The target is a type II toxin-antitoxin system HicA family toxin from Verrucomicrobiota.

Target sequence: MPKPISRRELIRRLKLLGWSGPYGGGKHMNMVNSQGRPIPIPNPHGGDIDWSLTKRILQQAGIDPNEWDKLA

Starting minibinder sequence: SAEVYREVFRIAKAAGSPKIRSTYIQAYTAAQDKGMSDEEFVKEAIRLLRRLRRENRGDPELVRRTTNVIAGLKKVLKKVQQ

In silico complex, binder last:
């Protein structure tokens, strides 16, 4: 099972996959892809983001976990 | 529709303003929450941009950029309306 990652590392990898942000404007901060689709990302509360939450974000974003892992 | 969201985001992003990009996200979120049509979404984006412009009258560059984005969105609105 993949180790938890920081919010900064989550954002770094999303940017490498073509997502921009984070941006405000709703209930949550969002990253936005080239198609204009936003996905919410966790606010910083000090802790790393566990795999179960990261996996849910990847599913929402349509990102292959294997491609994601290569960006580590 | 995905086509309308792409075009509106492209116009908003091209303005180079974080406040305009955040306004796009507000409009997108409202559109999804309320099941808005393309026409309703574009009208909502224009409404929120007019509010942004009004609230930032002291920032001439943001007023100019917001005005330009609104003009672009009016063209999208016309296309959506046929």

Every structure and outcome here is a computed prediction, with nothing measured in a lab.

Does the binder double mutation R6->A/Q26->S help, hurt or make no difference? It is predicted to be neutral. On the binder's first helix, R6 lies against target Q35 and hydrogen-bonds to it. Alanine still touches Q35 and makes a backbone-to-backbone hydrogen bond, which needs no long side chain. On the second helix, Q26 only grazes target G25, and serine finds no lasting partner. The starting design remains the running best.

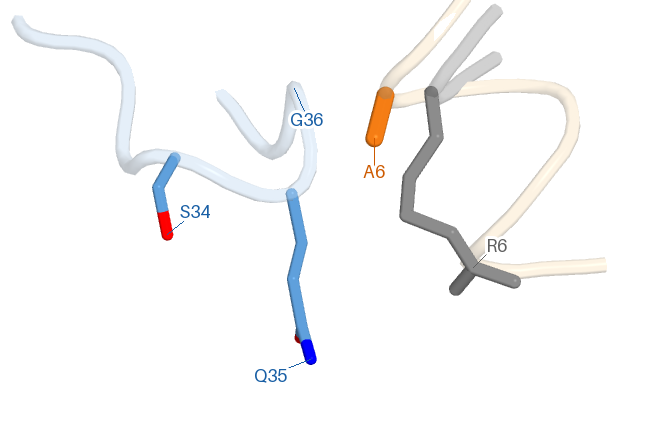
R6->A beside target S34, Q35 and G36, with the old side chain gray, the new one orange and target residues blue. In every panel, a dashed line is a polar contact in that particular model; the text goes by what most predictions agree on, which may be fewer bonds.

Is the R6->K variant a stronger binder? No, it is predicted to bind about as well, and the mutation is not kept. Lysine retains the positive charge and the contact with target Q35 but loses the hydrogen bond, suggesting that this bond contributes little.

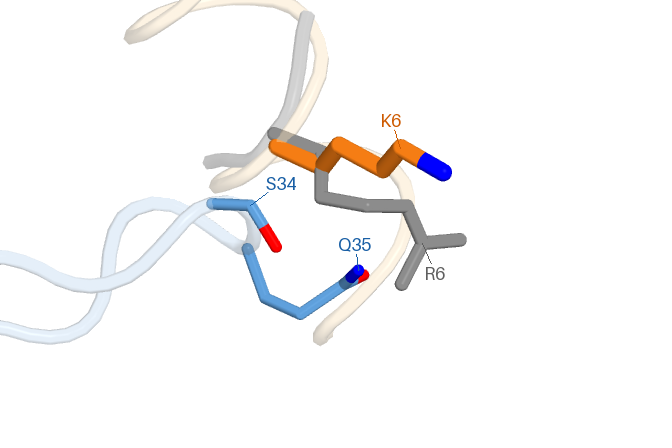
R6->K next to target S34 and Q35.

Does the F9->W variant show enhanced affinity over the running best? Yes, its predicted affinity is greatly enhanced. F9, on the first helix, rests against target strand residues V32 and G36. Tryptophan keeps both contacts, reaches target Y23 and hydrogen-bonds to the backbone of target N33. Its larger ring system and its NH donor, which phenylalanine lacks, probably explain the gain. This variant becomes the running best.

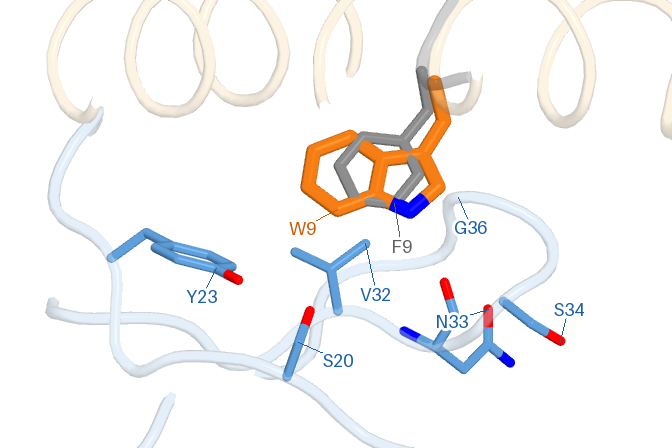
F9->W among target Y23, V32, N33 and G36.

Is the I25->S variant better, worse or the same as the running best for binding the target? Far worse, by prediction. From the second helix, I25 touches target Y23, G25, N30 and V32. With serine, the binder cannot be placed reliably on the target, perhaps because so small and polar a side chain leaves too little nonpolar surface there.

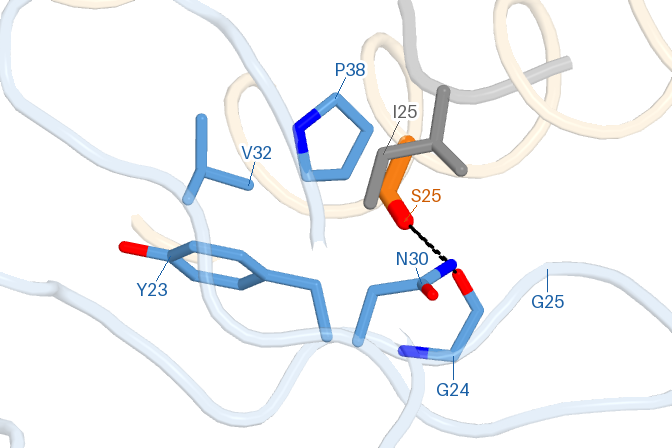
I25->S with target Y23, G25, N30, V32 and P38.

Could S22->T/Y24->E boost binding to the target? No, it is expected to reduce binding sharply. Both second-helix residues hydrogen-bond to the target's backbone, S22 at G24 and Y24 at G36, against which the tyrosine also rests. The variant has no dependable bound arrangement. Trading an aromatic ring for a negative charge may be costly, but this round cannot separate the two mutations.

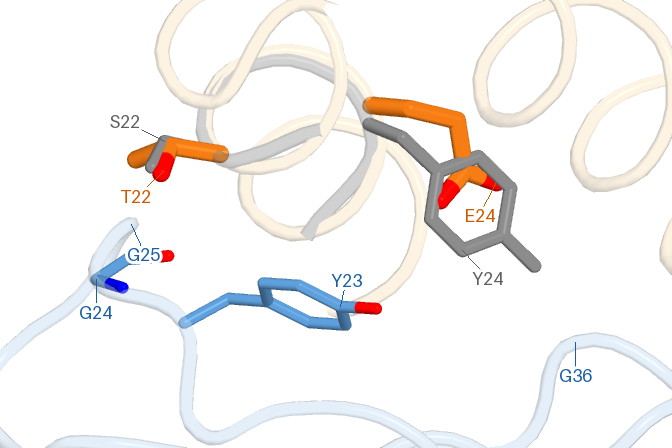
S22->T/Y24->E laid onto the earlier design's pose, with target Y23, G24, G25 and G36.

Is W9->V/S22->N helpful, harmful or neutral? Harmful to predicted binding. Valine keeps only target G36, giving up tryptophan's contacts with target Y23, V32 and N33. Asparagine touches target G24 without serine's hydrogen bond. The binder also shifts, so that its I25 meets target P38 and its R6 leaves target Q35. The missing ring is a plausible cause, though neither mutation is tested alone.

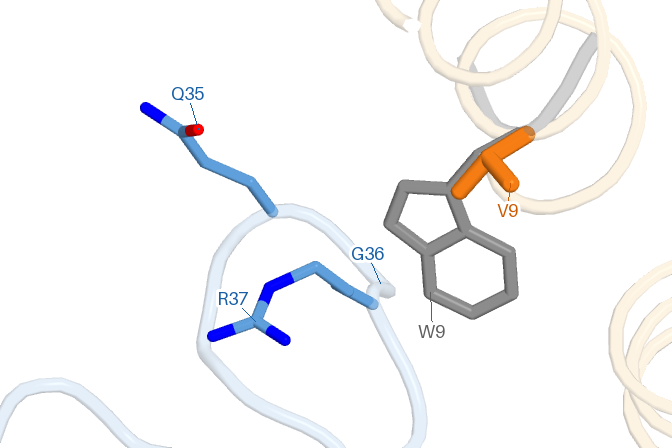
W9->V with the old binder laid onto the new pose, near target Q35, G36 and R37.

Does Y24->R make a stronger binder? No, it is modelled as a weaker one. Arginine preserves both the contact and the backbone hydrogen bond with target G36, so the differences lie elsewhere. Binder W9 loses its bond to target N33, binder I25 exchanges target Y23 and V32 for P38, and binder S22 gains target G25. A flexible, charged chain may seat the interface less well than a rigid ring.

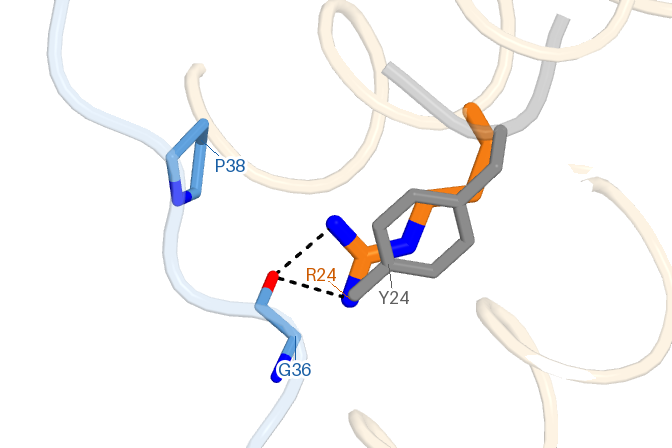
Y24->R alongside target G36 and P38.

Is affinity enhanced over the running best by Y28->M? No, the computed affinity is diminished. Y28, on the second helix, lies across target strand residues R37 and P38, whereas methionine reaches only P38. A flat aromatic ring often sits well against proline and arginine, and the narrower methionine probably covers this patch less fully.

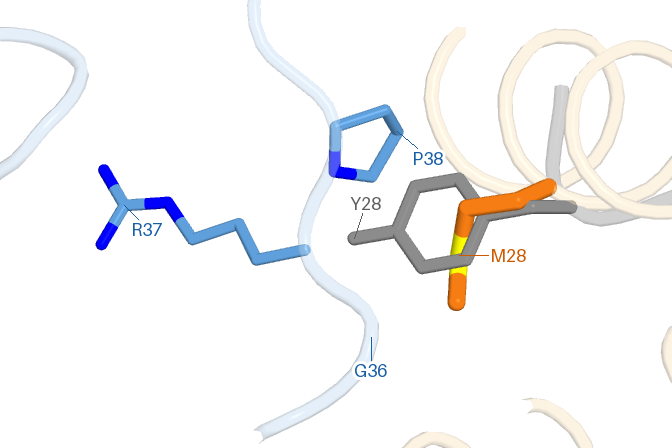
Y28->M beside target G36, R37 and P38.

Does R6->A/R21->W bind better than the running best, worse or the same? Better, according to the prediction. Alanine stays against target Q35 without arginine's hydrogen bond, and on the second helix W21 takes over R21's contact with target Y23. Binder S22 trades its bond to target G24 for contact with G25, binder I25 exchanges target Y23 for P38, and binder W9 loses its bond to target N33.

Pairing tryptophan with the target's tyrosine ring is a plausible source of the gain, especially as R6->A belongs to a neutral pair in the first round, but no variant isolates it. Both mutations join W9 in the running best.

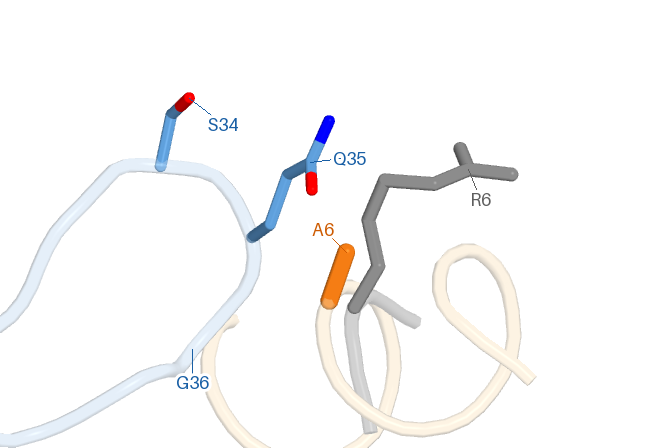
R6->A near target S34, Q35 and G36.

Does Y28->Q help, hurt or leave binding unchanged? It hurts predicted binding badly. Where tyrosine covers target R37 and P38, glutamine yields no trustworthy placement of the binder. Together with the methionine result, this suggests that the position needs a broad ring, which a flexible polar amide replaces poorly.

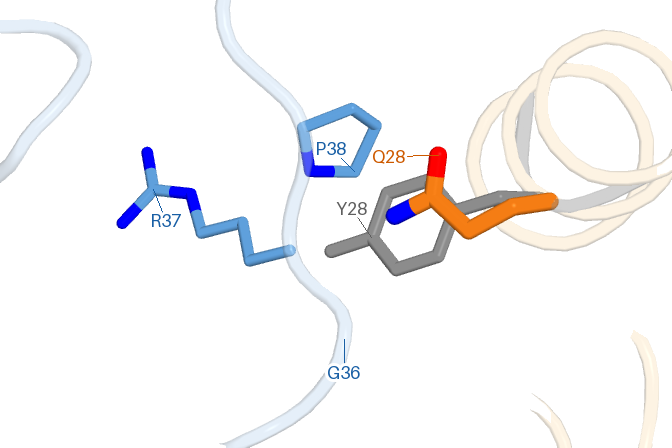
Y28->Q overlaid on the earlier design's pose, with target G36, R37 and P38.

Is the Y24->D variant a tighter binder? No, it is predicted to be far weaker. Tyrosine's contact and hydrogen bond with target G36 disappear, and aspartate forms no stable contact in their place. It is probably too short to reach, and its carboxylate cannot donate a hydrogen bond to a backbone carbonyl.

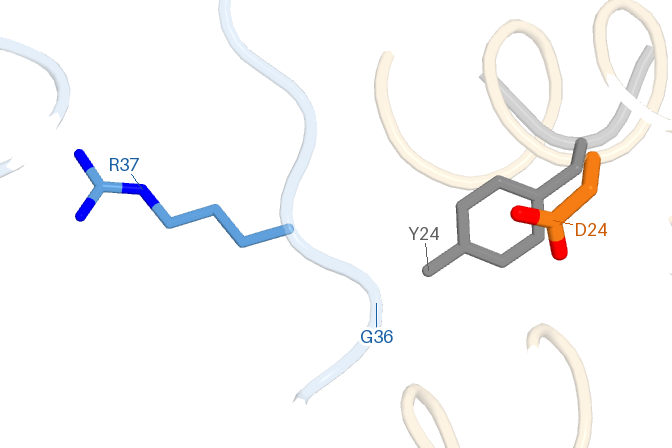
Y24->D with target G36 and R37.

Does Y24->T raise affinity above the running best? No, modelled affinity falls steeply, and no convincing complex emerges. Threonine has a hydroxyl, as tyrosine does, but holds it close to the helix. A hydroxyl alone seems insufficient without the ring's reach and surface toward target G36.

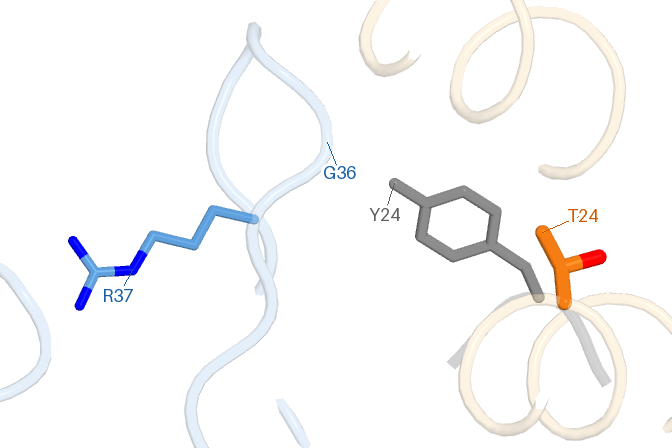
Y24->T placed on the earlier design's pose, with target G36 and R37.

Could I25->T strengthen the binder's hold on the target? Yes, it is expected to boost binding. In the running best, I25 now touches target N30 and P38. Threonine keeps only P38, while binder A2 picks up a contact with target Q35.

These contacts do not readily explain the gain. Unlike serine, threonine retains isoleucine's branch near the backbone and a methyl group, which may be enough to fit here. The serine variant, however, comes from an earlier running best, so the comparison is imperfect. T25 is carried forward.

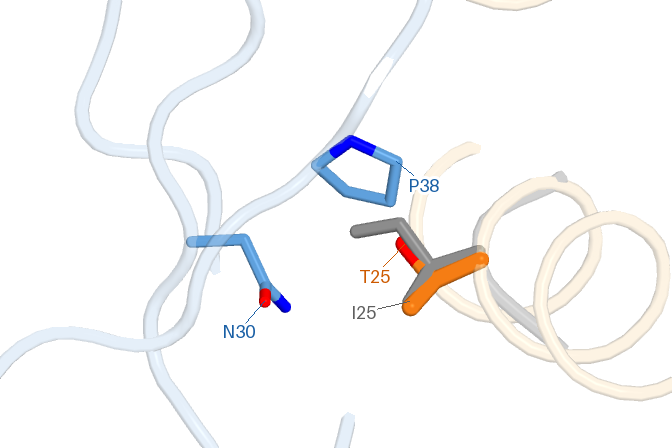
I25->T beside target N30 and P38.

How does Y5->E/A6->I rate: helpful, harmful or neutral? Very harmful, as computed. On the first helix, Y5 skims target Q35 and G36, and A6 sits against Q35. The variant leaves the binder's position uncertain. Isoleucine may crowd the target's loop, or glutamate may bring a charge without a partner, but the two effects cannot be told apart.

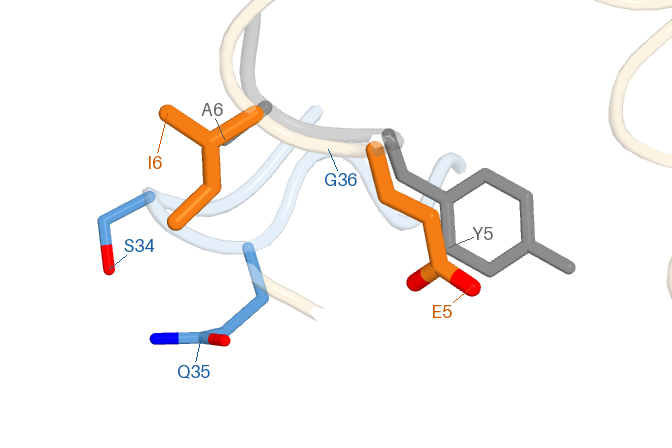
Y5->E/A6->I laid onto the earlier design's pose, with target S34, Q35 and G36.

Is the Y5->T variant a stronger binder? No, it is predicted to be weaker. Threonine settles against target G36, whereas tyrosine only brushes target Q35 and G36, so the contacts do not account for the loss. Threonine's lower tendency to form helices is one possible reason.

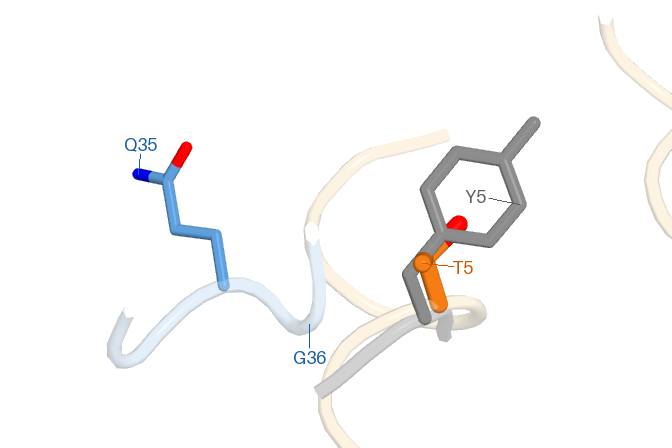
Y5->T next to target Q35 and G36.

Does the T29->F variant show enhanced affinity over the running best? No, predicted affinity is greatly diminished. T29, on the second helix, has no consistent target partner. Phenylalanine reaches target P38, and binder W9 regains its bond to target N33, but binder A2 and S22 lose target Q35 and G25 respectively. The added bulk may disturb the fit around P38, which binder T25 and Y28 already touch. The mutation is not kept.

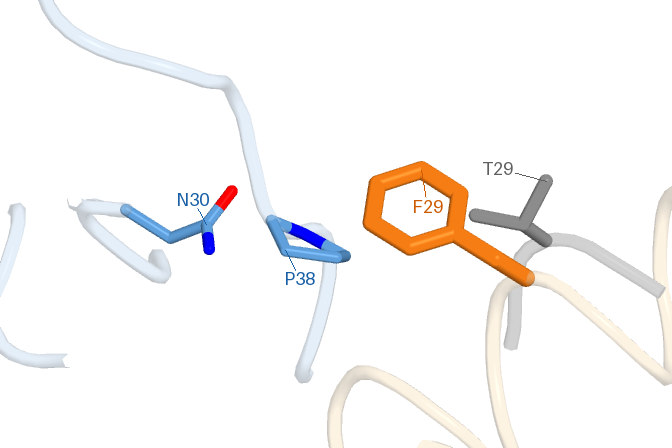
T29->F with target N30 and P38.

The best design overall carries R6->A/F9->W/R21->W/I25->T. It is predicted to bind far better than the start, and its interface is modelled with confidence.

Final sequence: SAEVYAEVWRIAKAAGSPKIWSTYTQAYTAAQDKGMSDEEFVKEAIRLLRRLRRENRGDPELVRRTTNVIAGLKKVLKKVQQ

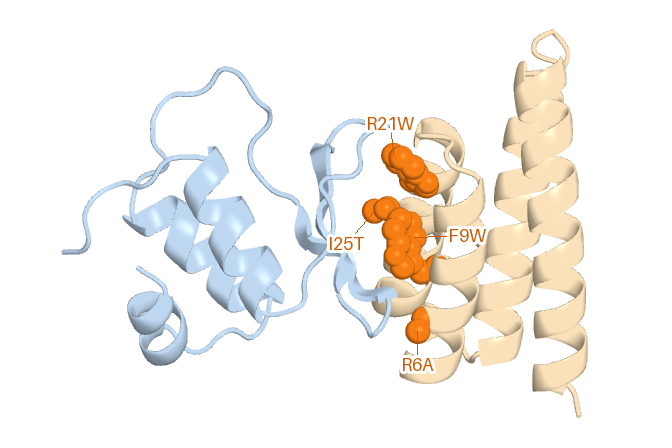
The whole final complex, with the target pale blue, the binder pale orange and side chains that differ from the start as orange spheres.

The predictions favor a binder that lays aromatic side chains over this target's strands and neighboring loops. The clearest gain comes from tryptophan at binder position 9, spanning target Y23, V32 and G36, although its hydrogen bond to target N33 appears dispensable. Tyrosine is preferred at binder position 24, bonding to the backbone of target G36, and at 28, covering target R37 and P38. Binder W21 and K13 also meet target Y23, with the support for W21 coming only from a paired mutation.

Smaller binder residues fill in around these rings: A2 and A6 against target Q35, S22 against target G25, and T25 against target P38. Position 6 also accepts arginine or lysine, while position 25 does best with threonine and tolerates isoleucine. The predictions argue against serine at 25, short or charged replacements at 24, methionine or glutamine at 28, threonine in place of binder Y5, and a bulky ring at 29.